# Fitting a Nanobody to the Strands of a DUF306 Domain

The target, a DUF306 domain-containing protein from Flavobacterium, poses a problem of mixed chemistry. Its strands display lysines beside glutamates, while the adjoining loops expose aromatic rings and backbone polar groups. A binder must cover the nonpolar surface while compensating each polar group for the water it displaces.

Target sequence: MTETPTQNINRVWMLVEFKDYKKEFFVEKKAFLDMTNSERASSKMGCNNLSFSYSINDSKSIQFSQGIATRMYCDDAMKLENDFLNEIPSIKNYKVEGHFLTLTSSNGEKMVFVAQDWD

Starting nanobody: QVQLQESGGGLVQPGGSLRLSCAASGFTISDYGMYWVRQAPEKGLEWVSTILTIDDSTYYKDSVKGRFTVSRDNAKNTLYLQMNSLKPEDAAQYYCARISNYNGEIDYRGQGTQVTVSS

Predicted structure:
Amino acid sequence: MTETPTQNINRVWMLVEFKDYKKEFFVEKKAFLDMTNSERASSKMGCNNLSFSYSINDSKSIQFSQGIATRMYCDDAMKLENDFLNEIPSIKNYKVEGHFLTLTSSNGEKMVFVAQDWD
Amino acid sequence: QVQLQESGGGLVQPGGSLRLSCAASGFTISDYGMYWVRQAPEKGLEWVSTILTIDDSTYYKDSVKGRFTVSRDNAKNTLYLQMNSLKPEDAAQYYCARISNYNGEIDYRGQGTQVTVSS
């Protein structure tokens, strides 16, 4: 019997809650975090292609690198992208609850995602 | 040992309201993410709402957002679904379901309670 991961984090995650942004904005921008690779994540918050390395230390701890971004400018998406890039290195905990992923930073900020492949 | 028991369904006119209850035994309801799901005749299970352990954050299927509210009373170990402005398409067997902390899948659900909407 193959062991199934306790929490299935290796999915594409669509952003639904972060700071004071409205969910409709995330839907319009198709804001996502792709964690399908176990060591690297990619993201797009509506403008640049973003990439990170990440590691999972135990059942609740996670660490991301500082992000690397392409160099496009987008009037309507740059604030979200910058907020995301500034926050992701301070993420320290994760929790998967069904098809929901919550990332929590050291200062108590959270990001909530829903799995893209949820059906 | 673990049990979920739904109640509060019934017959209601379009535009009416119902409050569903889900009494939990054998576990502490606040320790788990919970879903409300529903099943209409000859259809599969459809997700309705989620309440997460982190800050009791709540999420809803688009077609019920603004009309339905999920909540829980930890002192009574009970989950609720307040359903307002009911429509014929809301008619279904409603189930509460517990999200496994082990693998993120539904591990327990109740017998369901029937909601019928007709004029």

None of these binders has been made or assayed; all structures and outcomes are computed. Numbering is sequential along each chain, and residues belong to the binder unless assigned to the target.

## 1. T to E at position 53

This CDR2 edit makes for a better predicted binder. Threonine hydrogen-bonds to target K95 and E97; glutamate forms a salt bridge with the former and keeps a backbone bond to the latter. Y35 and N101 also gain hydrogen bonds. These gains apparently outweigh repulsion from target E97, and the mutant becomes the running best.

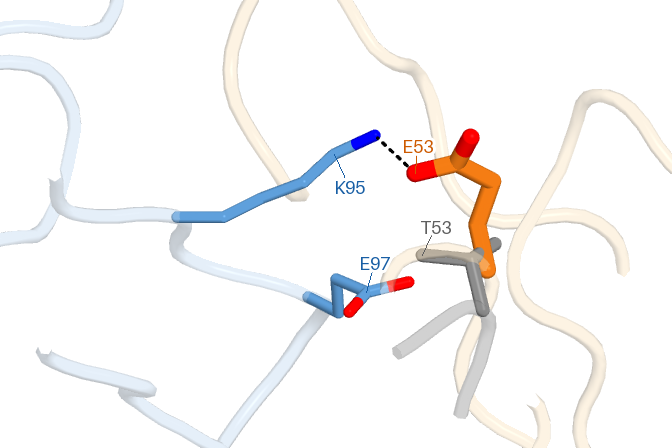
T to E at position 53, with the old side chain gray, the new one orange, and target K95 and E97 blue. In every panel, a dashed line is a polar contact in that particular model; only those that persist from model to model count as bonds in the text.

## 2. Y to A at position 59

In brief, the prediction is far worse. Tyrosine hydrogen-bonds to target E17 and rests against target F100. Alanine lacks both hydroxyl and ring, which may explain why no reliable pose emerges.

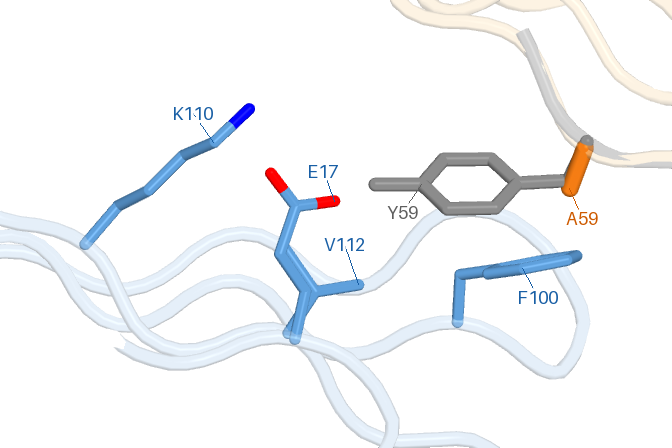
Y to A at position 59, overlaid on the earlier pose near target E17 and F100.

## 3. I to K at position 54

Under this edit, predicted affinity drops steeply, and the binder's placement becomes uncertain. Isoleucine lies against target K95 and T102, so lysine would probably bring two positive charges together.

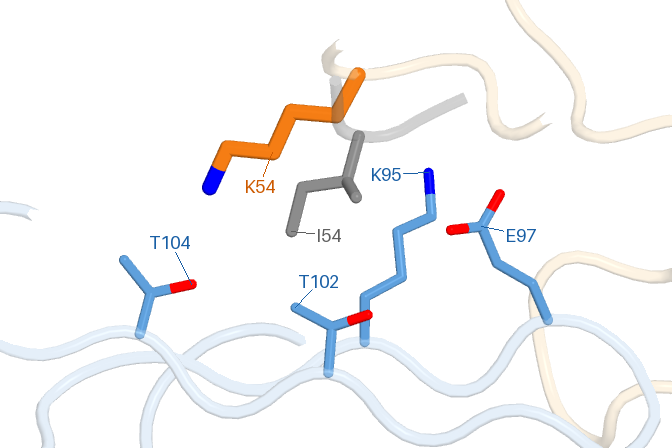
I to K at position 54, overlaid on the earlier pose near target K95 and T102.

## 4. E to K at position 53 and Y to F at position 102

This mutant shows greatly diminished predicted binding. The salt bridge to target K95 becomes a like-charge pairing, and Y35, N101 and G104 lose hydrogen bonds, although I54 gains one. Residue 102 only grazes the target with either ring. Charge reversal is the likelier cause, but neither edit is isolated.

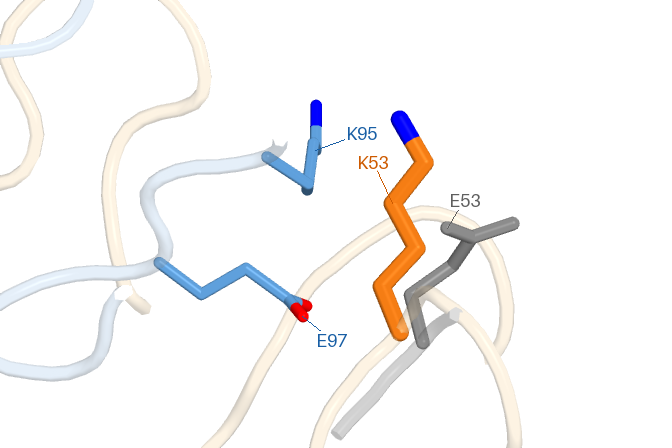
E to K at position 53, beside target K95 and E97.

## 5. Y to K at position 102

With this CDR3 edit, the binder is expected to hold less firmly. Lysine turns a glancing contact into a salt bridge with target E3, but Y35 loses its bond to target E97, and I99 leaves target G98. A peripheral ion pair seems poor compensation for central contacts.

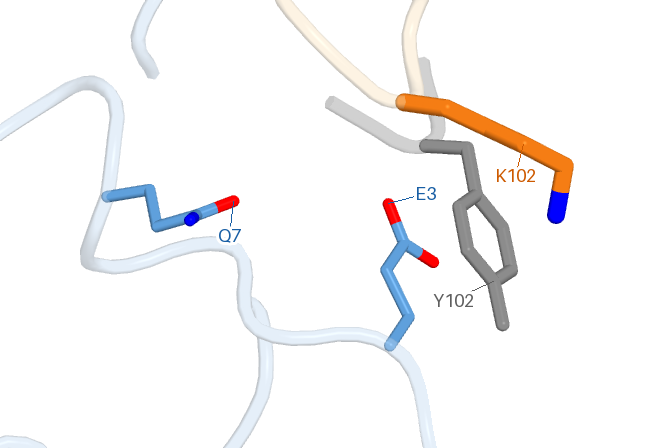
Y to K at position 102, beside target E3 and Q7.

## 6. Y to W at position 35

Modelled binding under this CDR1 edit is impaired. Tyrosine hydrogen-bonds to the backbone of target E97 and H99 and touches target F100. Tryptophan instead leans on target G98, H99 and W118, suggesting that a larger ring cannot replace a well-placed hydroxyl.

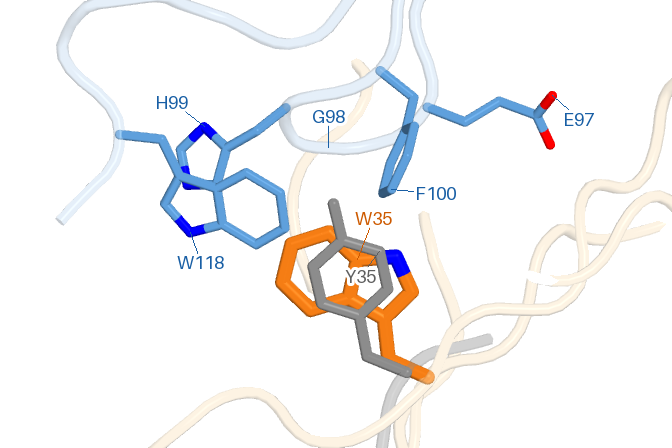
Y to W at position 35, beside target E97, H99, F100 and W118.

## 7. L to N at position 52

The edit yields a far worse predicted binder, with no dependable pose. Leucine sits against target E97 and F100. Asparagine is similar in size, but its polar amide is probably costly to bury beside an aromatic ring.

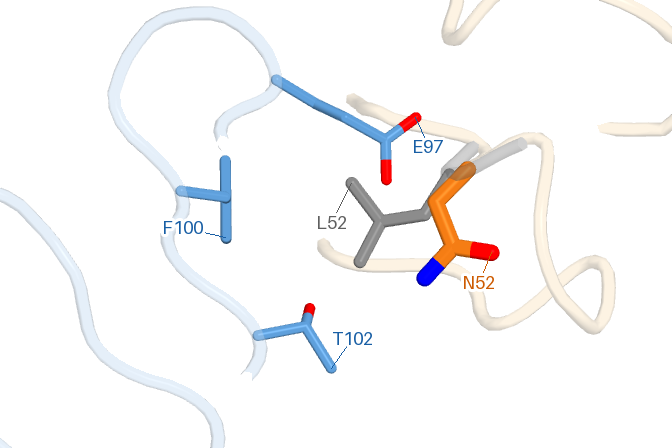
L to N at position 52, overlaid on the earlier pose near target E97 and F100.

## 8. G to M at position 104

The computed verdict is much worse. Glycine pairs its backbone with that of target G98, an approach that may leave no room for a side chain. The mutant cannot be placed with confidence.

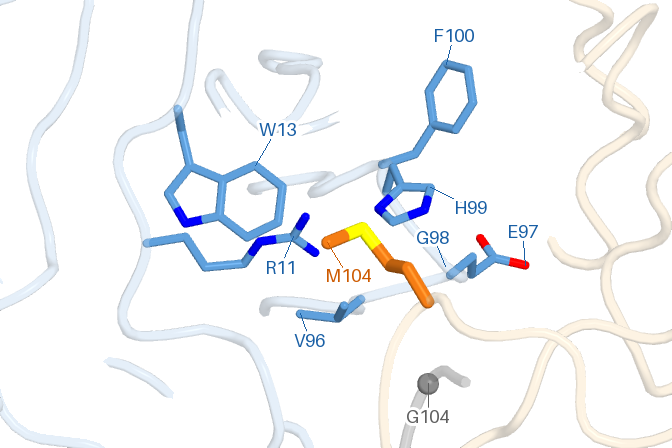
G to M at position 104, overlaid on the earlier pose near target G98 and H99.

## 9. S to D at position 57 and Y to R at position 102

Under these edits, expected affinity falls sharply. S57 hydrogen-bonds to target K110, while Y102 only brushes the target. Aspartate might be repelled by nearby target E17, but without a reliable pose neither edit can be blamed alone.

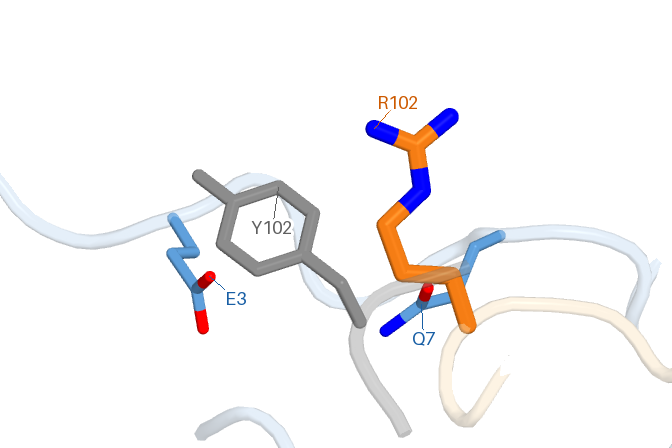
Y to R at position 102, overlaid on the earlier pose near target E3 and Q7.

## 10. I to V at position 99

This mutant shows enhanced predicted binding. Valine, one carbon smaller, keeps the contact with target E97 and gives up that with target G98. The contacts do not explain the gain, though CDR3 may be less crowded. V99 joins E53 in the running best.

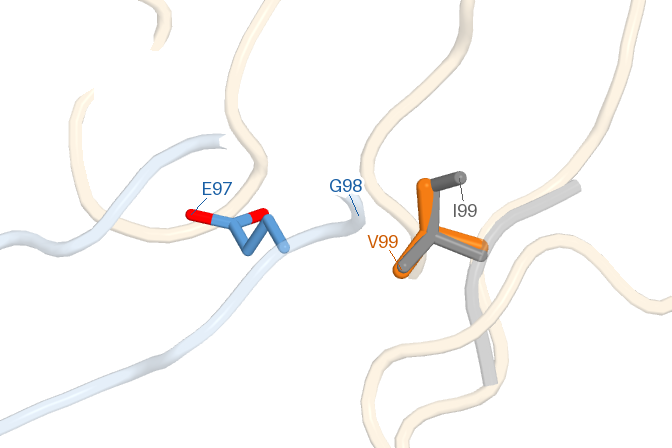
I to V at position 99, beside target E97 and G98.

## 11. D to G at position 55

With this edit, the binder is predicted to hold about as firmly. Aspartate's salt bridge to target K110 shrinks to a faint contact, so that bridge seems to contribute little overall. The running best keeps D55.

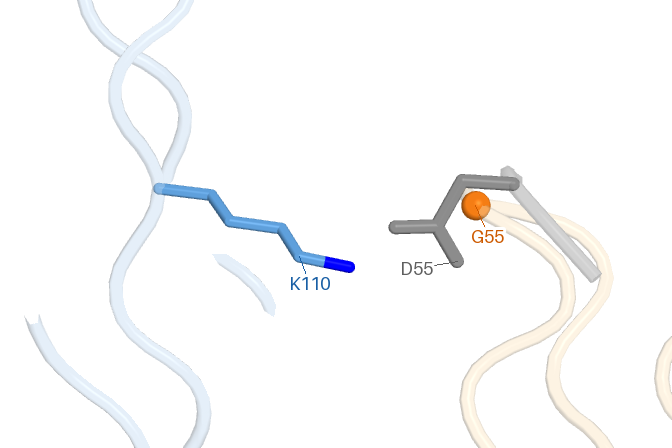
D to G at position 55, beside target K110.

## 12. E to S at position 53 and D to G at position 55

Predicted binding under this pair is improved. Serine trades glutamate's salt bridge for hydrogen bonds to both target K95 and E97, removing the like-charge pairing. G55 again gives up the bridge to target K110. Elsewhere, G33 bonds to target E97, S57 bonds to target E17, and L52 reaches target V112.

Because G55 alone is roughly neutral, serine probably drives the gain, perhaps helped by a more flexible loop. Both edits enter the running best.

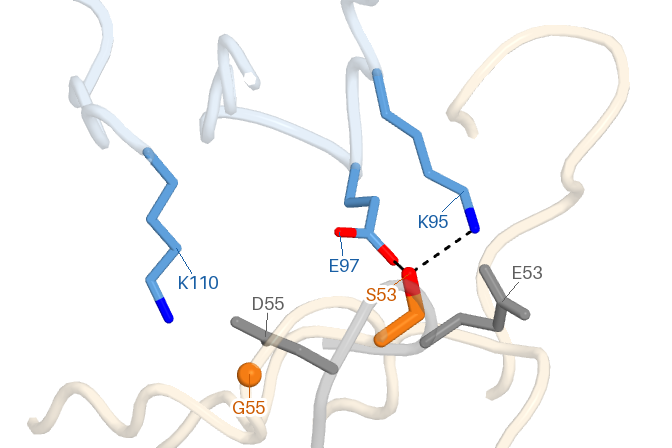
E to S at position 53 and D to G at position 55, beside target K95, E97 and K110.

## 13. G to S at position 33 and I to P at position 54

Together these make for a far worse predicted binder, without a credible pose. Both original residues bond through their backbones, G33 to target E97 and I54 to target K110. Serine adds bulk and proline constrains the chain, so either could disturb that geometry.

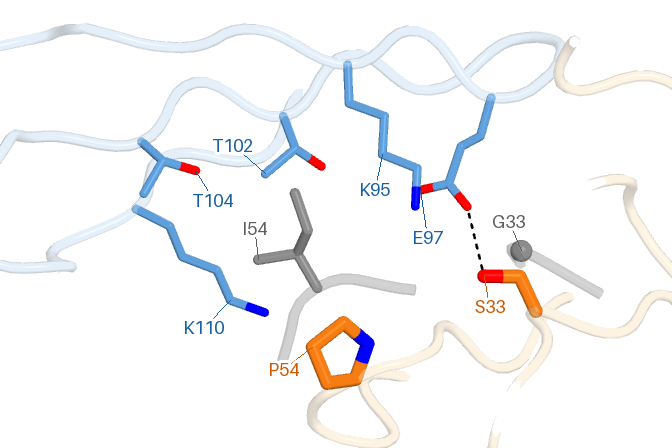
G to S at position 33 and I to P at position 54, near target K95, E97 and K110.

## 14. I to L at position 54 and N to Y at position 101

In short, the modelled result is far worse. Leucine retains isoleucine's contacts with target K95, T102 and K110, whereas tyrosine loses asparagine's hydrogen bond to target K95 and only skims the surface. That loss is a plausible cause, but leucine's different branching may also matter.

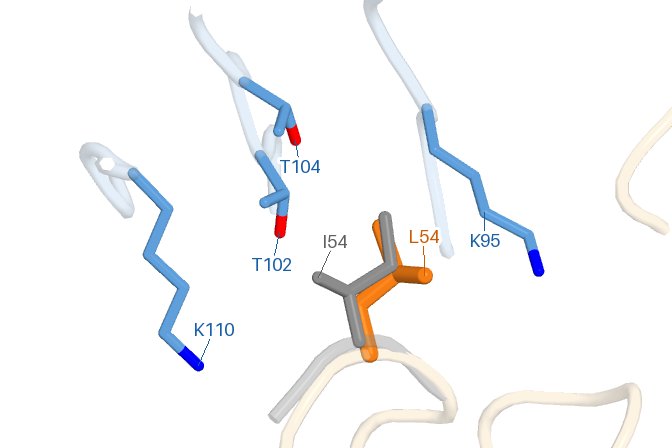
I to L at position 54, beside target K95, T102 and K110.

## 15. L to Y at position 52

Computed affinity moves far downward, and no trustworthy pose remains. Leucine nestles among target E97, F100 and V112, where tyrosine is probably too large. Together with the asparagine mutant, this suggests limits on both size and polarity.

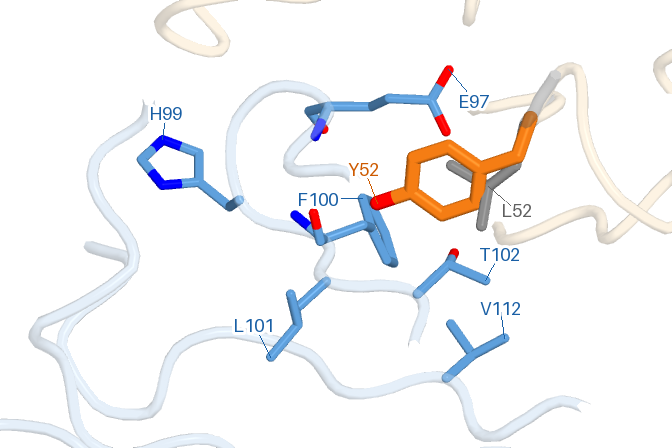
L to Y at position 52, overlaid on the earlier pose near target E97, F100 and V112.

## 16. T to L at position 50

In this mutant, predicted binding is diminished. Both side chains touch target F100, but with leucine present, Y35 loses that ring and both hydrogen bonds to the target backbone. The added bulk appears to displace a more valuable neighbour.

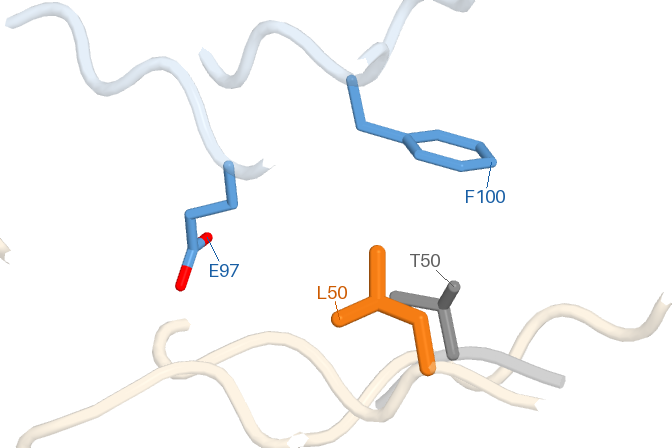
T to L at position 50, beside target E97 and F100.

## 17. Y to A at position 35 and L to M at position 52

With both edits, the binder is expected to hold far less firmly. Alanine keeps none of tyrosine's contacts, methionine misses target V112, and T50 loses target F100. A new backbone bond from N103 to target N8 apparently cannot compensate. Each edit's share is unresolved.

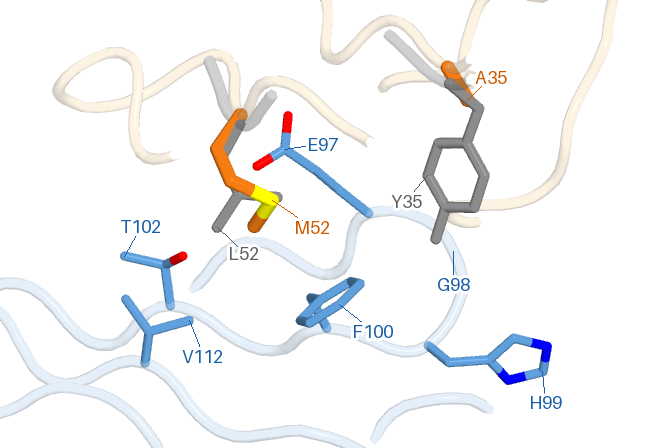
Y to A at position 35 and L to M at position 52, beside target E97, H99, F100 and V112.

## 18. S to T at position 57 and Y to S at position 102

Predicted binding under these edits is impaired. Threonine keeps the hydrogen bond to target K110 but loses that to target E17, while L52 slips from target V112. S102 gives up a marginal contact with target Q7. Threonine's methyl group may crowd the site, though the edits are not separated.

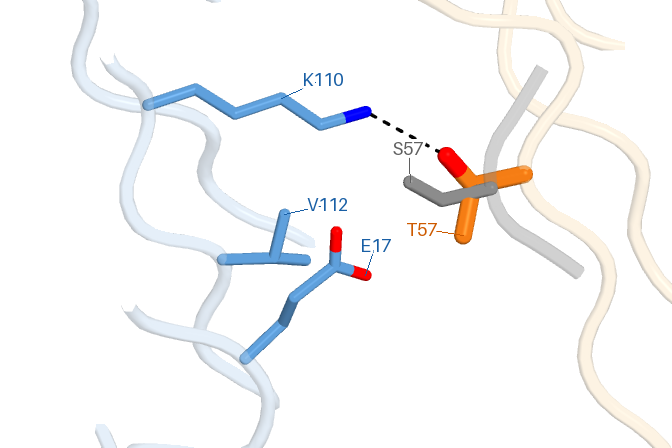
S to T at position 57, beside target E17, K110 and V112.

## What the target asks of a binder

The best design is mutant 12, which carries T to S at position 53, D to G at position 55 and I to V at position 99. It is predicted to bind far better than the starting nanobody, with a confidently modelled interface.

Final sequence: QVQLQESGGGLVQPGGSLRLSCAASGFTISDYGMYWVRQAPEKGLEWVSTILSIGDSTYYKDSVKGRFTVSRDNAKNTLYLQMNSLKPEDAAQYYCARVSNYNGEIDYRGQGTQVTVSS

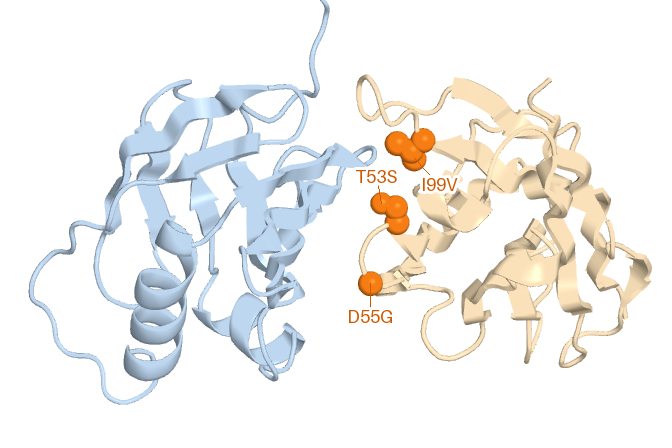
The final complex, with the target pale blue, the binder pale orange, and side chains differing from the start as orange spheres.

The predictions favor a closely fitted cluster around target F100, built from Y35, W47, T50, L52 and Y59. The tyrosines supply both nonpolar contact and hydrogen bonds, position 50 suits a compact side chain, and position 52 a medium aliphatic one.

Where the target pairs opposite charges, small neutral hydroxyls are favored: S53 spans target K95 and E97, and S57 spans target E17 and K110. Size may matter too, since the starting T53 makes the same bonds as serine yet fares worse than glutamate. The predictions also favor V99 and retaining I54, N101 and the backbone-bonding glycines at 33 and 104, while the charge at 55 is dispensable.

They disfavor positive charge near target K95, added bulk around target F100, and peripheral salt bridges gained at the expense of central hydrogen bonds.